A binder has to pay for the water it strips from its target, either by fitting nonpolar surfaces together or by replacing lost hydrogen bonds. The site on this bacterial cupin domain-containing protein posed both problems at once, because its strands and loops mixed hydrophobic side chains with hydroxyls, histidines and charged groups.

Target sequence: MRSMIKSFSASLAALALTAGGSPAPAATCAAPGGNPLSQAPTSPKGVTDTVLSSVALGPEIGVDGRQLRTRRLVVQPGGIVPLHSHKDRPALIYTMSGAITEYSSACGKPIEHRAGDISREAEGLSHYWVNHGKVAAVLLSSDVYHGN

Starting minibinder, 68 residues: GLEEVSEEDVDAENYDFDLEDINPDDPKDPRFKLHVSKKDGTPVSVPGLNDITFEELLDFLDKRIPPV

A model of the two together, with the target as the first chain:
């Protein structure tokens, strides 16, 4: 009686190990709604930024005068990215290390960002950011910038 | 009176900004005064910043402060 050797189909176990293929989690607003930001700081504190690279979008996709760039921001403990808007400047902000708190025009409560979180910033959003922690927050900002 | 500085000469390298909510009792019509001072704390007068909308405030700051 010849028993057929069943090929093991353990490939599903390997697929389970790749279950992390979902996009990185984004920090979320716990209280959606208008926030007047009437007490927002208006001067930077303890913040540096460095342009890492850019791509001119005119030659690539015909969007003249625009650049896709990535900057690295370092926000020291107690540091502040002051009030600004994303009018005509969409951005994705990745928290690379540390933690930072966002205060947004679209959220009635502070939004906490930790390493691995990403923020979508568009549609006229205004906000400011504060590092209330004891270690530097390092952010990668990828934006479409108008140069002028 | 205060030294007057034109808006075009104001930048975040040489000046600090401090926001005052001048219509706090009406959240449907927020109005602001942006106080401008030299880095040593000396206040200056900047015409056009004494009673501005939130949109005008954002336009002023976005031109002068590196955004995220």
């Amino acid at each position: 009686m010849r028993s057929m050797i069943k090929s093991f189909s353990a490939s599903l176990a390997a697929l389970a190990l790749t279950a992390g293929g979902s996009p990185a989690p984004a920090a979320t607003c716990a209280a959606p709604g208008g926030n007047p930001l009437s007490q927002a700081p208006t001067s930077p504190k303890g913040v540096t930024d460095t342009v890492l690279s850019s791509v001119a979008l005119g030659p690539e996709i015909g969007v003249d005068g625009r650049q896709l760039r990535t900057r690295r921001l370092v926000v020291q403990p107690g540091g502040i990215v002051p009030l600004h808007s994303h009018k005509d400047r969409p951005a994705l902000i990745y928290t690379m290390s540390g933690a930072i708190t966002e205060y947004s025009s679209a959220c009635g409560k502070p939004i906490e960002h930790r390493a691995g979180d990403i923020s979508r910033e568009a549609e006229g959003l205004s906000h400011y950011w504060v590092n209330h922690g004891k270690v530097a927050a390092v952010l990668l900002s990828s934006d479409v910038y108008h140069g002028n | 009176g205060l030294e007057e500085v034109s808006e075009e000469d104001v930048d975040a390298e040489n000046y600090d900004f401090d926001l005052e909510d001048i219509n706090p009792d009406d959240p449907k019509d927020p109005r602001f005064k942006l106080h401008v001072s030299k880095k040593d704390g000396t206040p200056v007068s900047v015409p056009g910043l004494n009673d501005i909308t939130f949109e005008e405030l954002l336009d002023f700051l976005d031109k002068r402060i590196p955004p995220v």

All structures and changes in binding described here were computed, not measured at the bench. The starting design could not be placed reliably on the target. Each mutant was made by substituting binder residues in the running best, and was then compared with it.

## Mutant 1: positions 21 and 62

Asp21 to Arg, in the first strand, together with Asp62 to Glu, in the helix, gave what was expected to be a weaker binder. One substitution reversed a charge and the other lengthened an acidic side chain. Neither design had a dependable pose, and the two effects could not be separated.

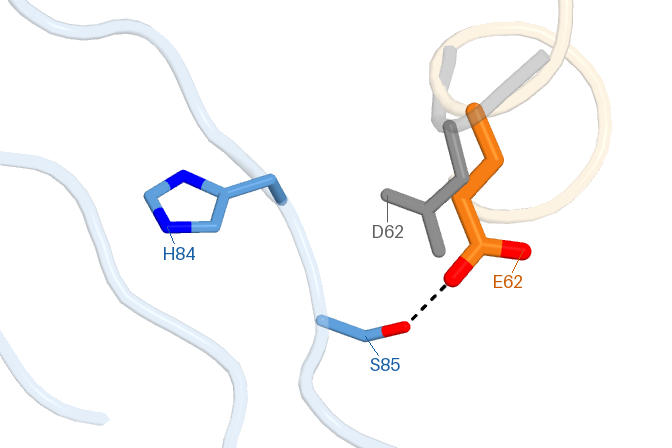
Binder Asp62 to Glu near target His84 and Ser85, with the old side chain gray, the new one orange and target residues blue, as in all the close-ups. Dashes in these pictures mark polar contacts in a single prediction; the text goes by what most predictions agree on, which may be fewer bonds.

## Mutant 2: position 58

With Leu58 to Phe in the helix, the design was expected to bind more weakly. A rigid aromatic ring may have fitted less easily than leucine, but there were no trustworthy contacts to confirm this.

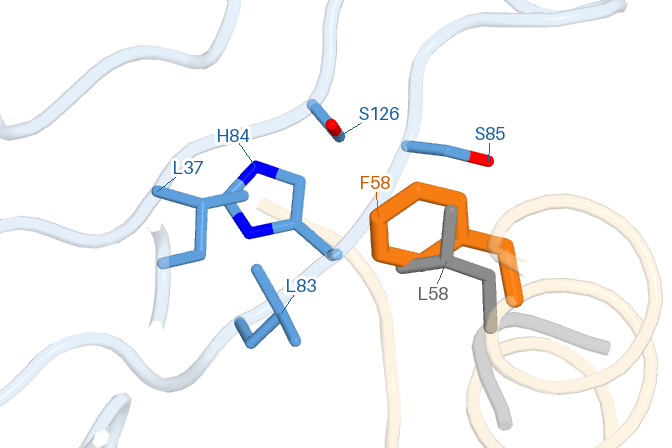
Binder Leu58 to Phe among target Leu37, Leu83, His84, Ser85 and Ser126.

## Mutant 3: position 32

Phe32 to Tyr, in the second strand, left expected binding about the same. Adding a hydroxyl to the ring did not settle where the binder sat, and phenylalanine stayed.

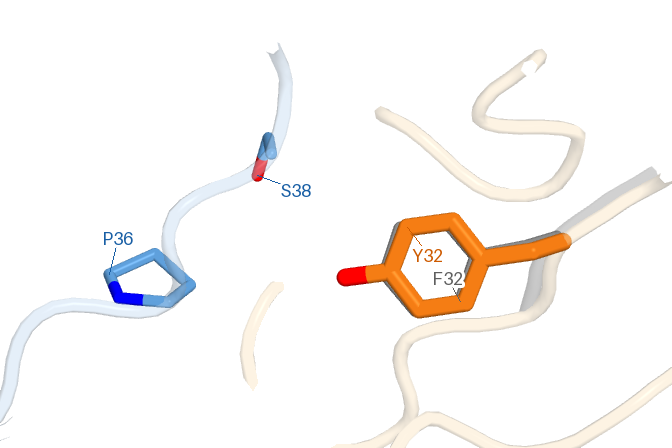
Binder Phe32 to Tyr beside target Pro36 and Ser38.

## Mutant 4: position 16

Asp16 to Gly, in the first strand, was expected to make neither a stronger nor a weaker binder. It removed a charge and freed the backbone, but the pose remained uncertain. The starting design was still the running best.

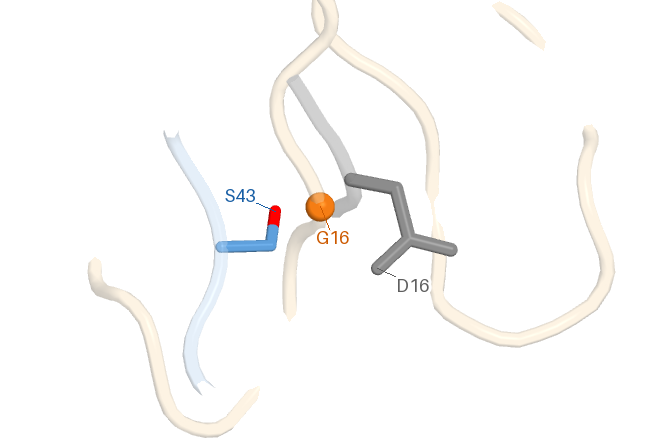
Binder Asp16 to Gly near target Ser43.

## Mutant 5: position 65

Ile65 to Asn, in the loop after the helix, was expected to make a stronger binder. The design now had a well-defined pose, in which Asn65 hydrogen-bonded to the backbone of target Thr42 and rested against target Pro82. An amide can pair with exposed backbone as isoleucine cannot, which may have helped locate the loop. This mutant became the running best.

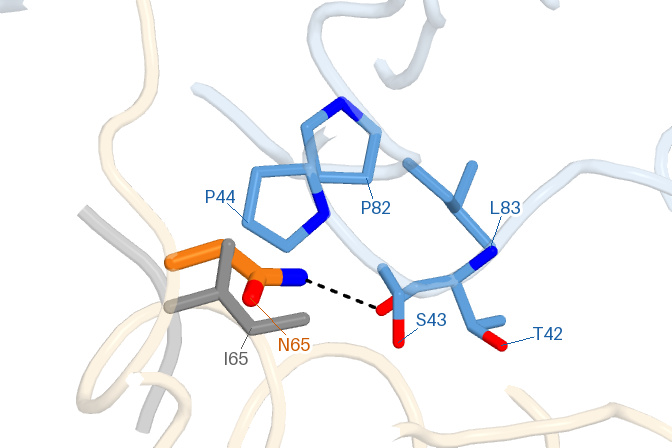
Binder Ile65 to Asn with target Thr42, Ser43, Pro44, Pro82 and Leu83.

## Mutant 6: position 34

After Leu34 to Arg in the second strand, a much weaker binder was expected. Leucine had lain against target Thr42, whereas the mutant could no longer be placed reliably. Threonine offers a methyl group for packing but no countercharge, so it was probably a poor neighbour for arginine.

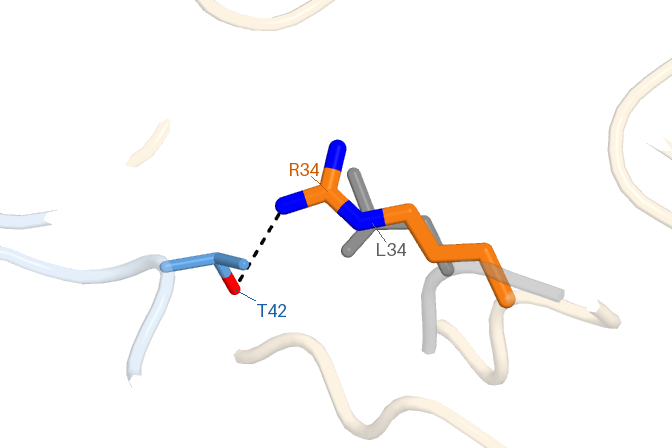
Binder Leu34 to Arg beside target Thr42.

## Mutant 7: position 61

The mutant carrying Leu61 to Arg in the helix was expected to be a far weaker binder. Leucine had touched both Thr42 and Leu83 of the target, bridging separate loops, and with arginine the pose became uncertain. Burying a charge between those loops would probably cost hydration and return little.

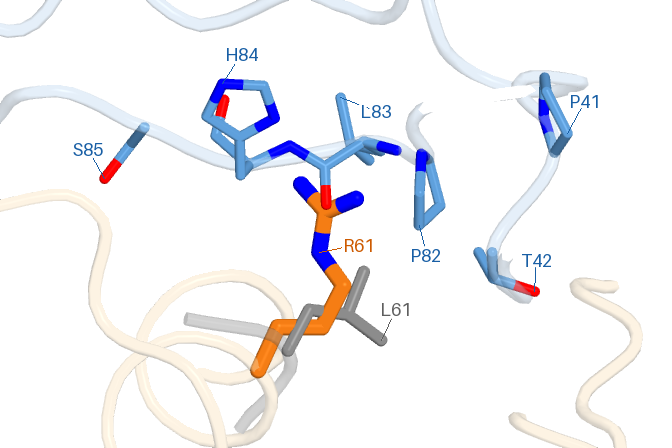
Binder Leu61 to Arg, laid onto the earlier design's pose, with target Thr42, Pro82, Leu83 and their neighbours.

## Mutant 8: position 34

Leu34 to Met was expected to weaken binding. Leucine's packing against target Thr42 again gave way to an unresolved pose, although the penalty was smaller than with arginine. Since methionine is also nonpolar, leucine's compact, branched shape seemed to matter as well.

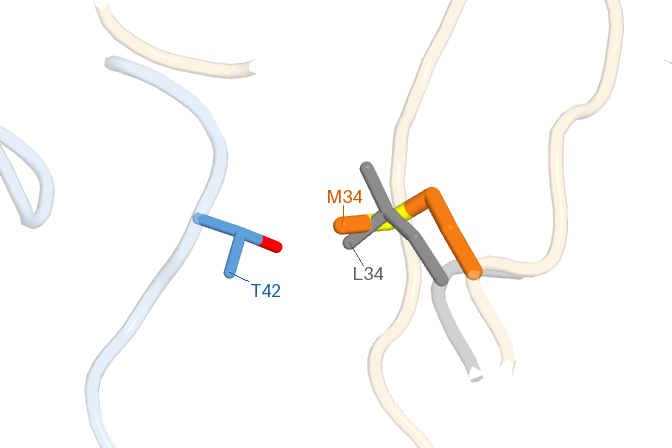
Binder Leu34 to Met beside target Thr42.

## Mutant 9: position 67

Pro67 to Gln, in the terminal loop, produced what was expected to be a much stronger binder. Glutamine kept proline's backbone hydrogen bond to target Arg71 and its packing against target His84 and Arg89, and added a hydrogen bond to that same Arg89. Binder Pro66 also came into contact with target Val47.

Glutamine's amide oxygen is a good acceptor for arginine, and removing the proline ring may have let the loop settle more closely. Gln67 was carried forward in the running best.

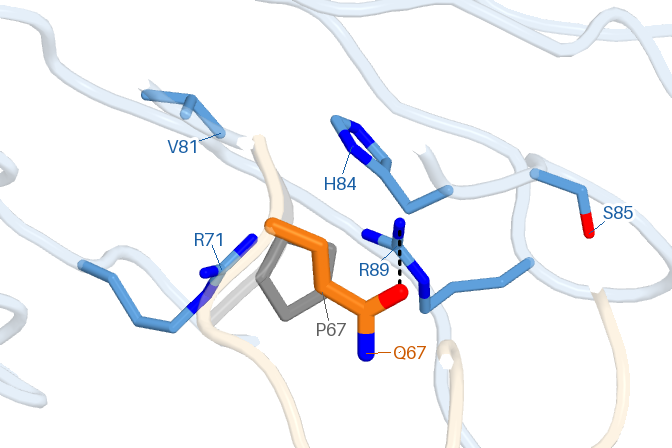
Binder Pro67 to Gln among target Arg71, Val81, His84, Ser85 and Arg89.

## Mutant 10: position 65

With Asn65 to Leu, a weaker binder was expected. Leucine touched target Thr42 and Pro82 but gave up the hydrogen bond to the Thr42 backbone, while binder Pro66 gained a contact with target Pro82. In this version of the loop, the extra packing apparently did not make up for the lost bond or for leucine's different shape.

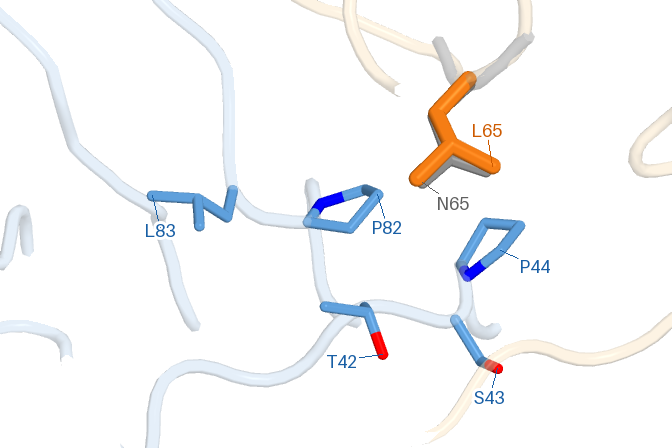
Binder Asn65 to Leu with target Thr42, Ser43, Pro44, Pro82 and Leu83.

## Mutant 11: positions 65 and 66

Asn65 to Val and Pro66 to Ile, made together, were expected to give a stronger binder. Valine stayed against target Pro82 without asparagine's hydrogen bond. Isoleucine kept proline's contacts with target Pro44 and Val47 and reached further along the target strand to Thr48 and Asp49.

Both new residues branch at the beta carbon and favor an extended backbone, which may have suited a segment lying across the target. This comparison alone could not divide the credit, and both entered the running best.

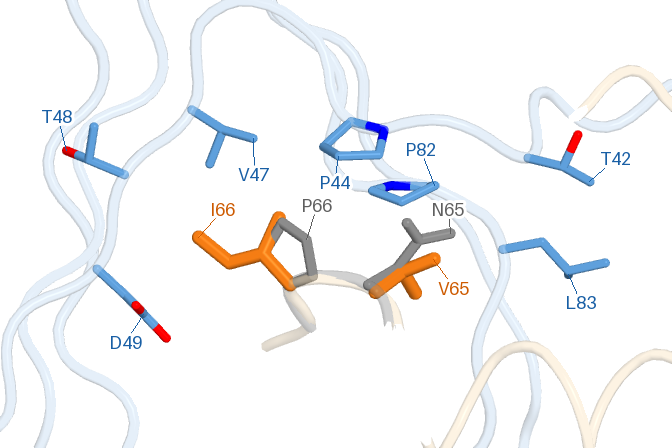
Binder Asn65 to Val and Pro66 to Ile with target Thr42, Pro44, Val47, Thr48, Asp49 and Pro82.

## Mutant 12: position 54

Phe54 to Asp, in the helix, made little difference to expected binding. The ring had covered target Leu37 and Leu83, whereas aspartate only grazed Leu37. Binder Leu57 also lost touch with target Leu83, but binder Phe32 picked up target Leu37, perhaps in compensation. The running best kept phenylalanine.

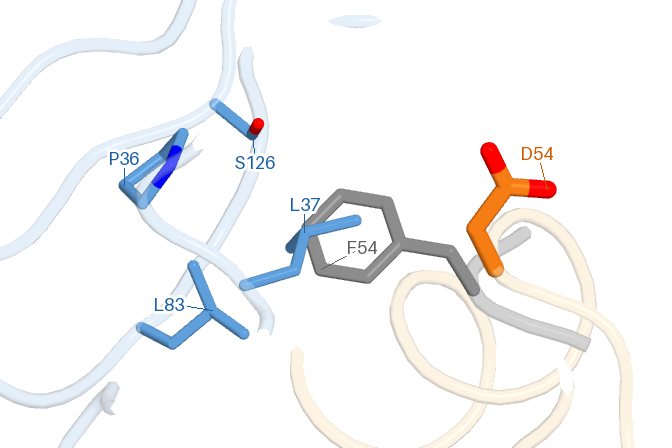
Binder Phe54 to Asp near target Pro36, Leu37, Leu83 and Ser126.

## Mutant 13: position 54

A binder with Phe54 to Arg was expected to be about as strong as the running best. Arginine left the target leucines to lie against target Pro36 and hydrogen-bond to its backbone. Binder Asp21 gained a hydrogen bond to target Ser38, while binder Leu57 lost its contact with target Leu83. The polar gains may have balanced the lost packing, and the substitution was not kept.

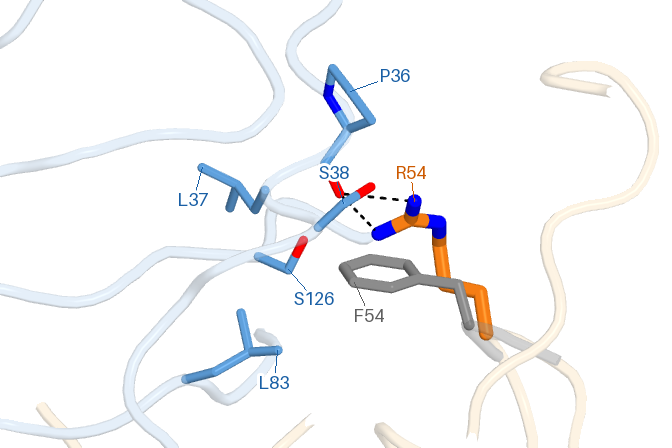
Binder Phe54 to Arg near target Pro36, Leu37, Ser38, Leu83 and Ser126.

## Mutant 14: position 65

Val65 to Asn was expected to yield a weaker binder. Asparagine restored the hydrogen bond to the backbone of target Thr42 and still touched target Pro82. However, binder Ile66 lost its contact with target Thr48, as did binder Asp21 with target Ser38.

This isolated valine's predicted advantage alongside Ile66. Asparagine had outperformed isoleucine and leucine alongside Pro66, so side-chain size and the neighbouring residue probably mattered more than polarity alone.

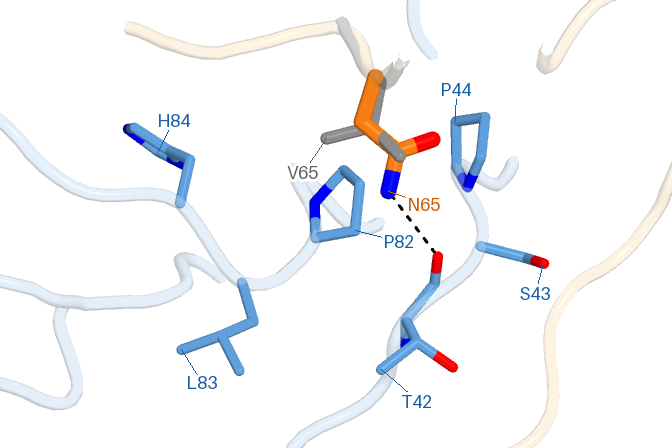
Binder Val65 to Asn with target Thr42, Ser43, Pro44, Pro82, Leu83 and His84.

## Mutant 15: position 34

Leu34 to Glu left what was expected to be a far weaker binder. Where leucine had met target Thr42, no reliable arrangement remained. Both signs of charge had now fared badly here, suggesting a need for nonpolar packing, whether against the target or within the binder's own fold.

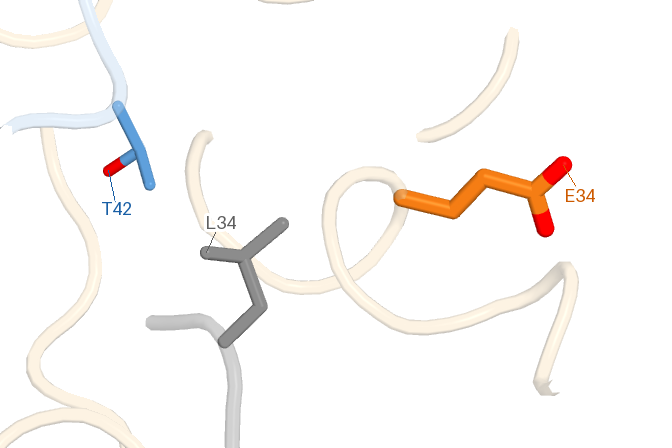
Binder Leu34 to Glu, laid onto the earlier design's pose, beside target Thr42.

## Mutant 16: position 61

With Leu61 to Ile, the design was expected to bind more weakly. Isoleucine kept the contact with target Leu83 but no longer reached target Thr42. The two side chains are isomers, so the likely cause was the position of the branch, which is also less favorable for a helix in isoleucine.

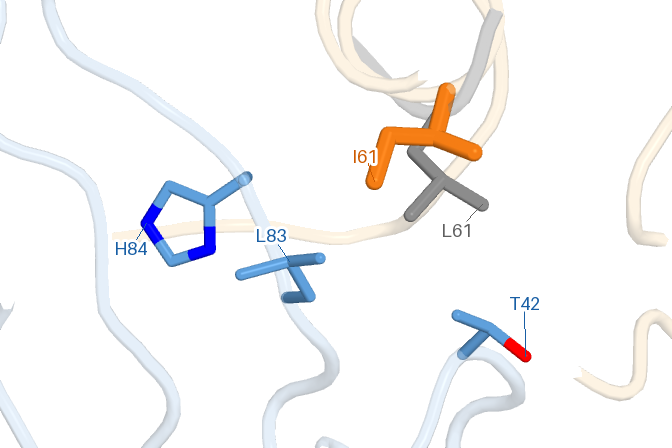
Binder Leu61 to Ile with target Thr42, Leu83 and His84.

## What the predictions favored

The best design overall was mutant 11, which was expected to be a much stronger binder than the start and had a confidently modelled interface. Its net substitutions were Ile65 to Val, Pro66 to Ile and Pro67 to Gln.

Final sequence: GLEEVSEEDVDAENYDFDLEDINPDDPKDPRFKLHVSKKDGTPVSVPGLNDITFEELLDFLDKRVIQV

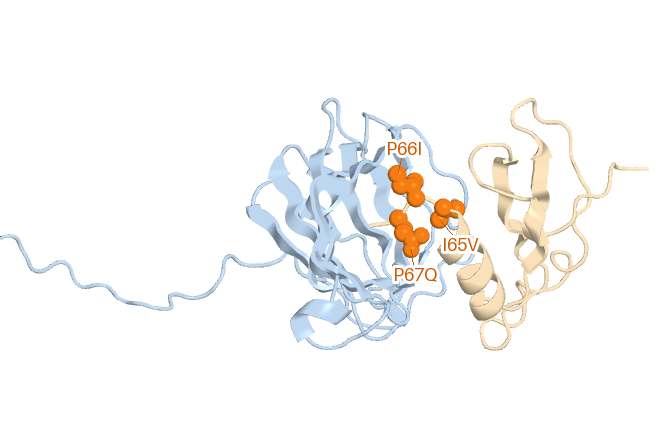
The whole final complex, with the target pale blue, the binder pale orange and the side chains that differ from the start as orange spheres.

Every predicted gain came from the binder's terminal loop. The favored combination was a small valine at 65 against target Pro82, an isoleucine at 66 along target Val47, Thr48 and Asp49, and a glutamine at 67 hydrogen-bonded to target Arg89. Binder Val68, never varied, nestled among target Val81, His84, Ile93, His127 and Trp129.

Around target Thr42 and Leu83, the predictions favored leucine at binder positions 34 and 61. Leucine was also preferred to phenylalanine at 58, which in the final model lay against target Leu83, His84, Ser85 and Ser126. Other contacts were modelled but never tested individually: binder Phe17 made backbone hydrogen bonds to target Thr42 and Ser43, binder Asp62 hydrogen-bonded to target Ser85, and binder Glu55 and Asp59 formed salt bridges with target Lys87.

Binder position 54 tolerated either charge, but the predictions argued strongly against either charge at 34 and against arginine at 61. They also disfavored methionine at 34, isoleucine at 61 and proline at 67. Overall, they favored closely fitted nonpolar side chains over the target's loops, with hydrogen bonds added where they left the surrounding packing intact.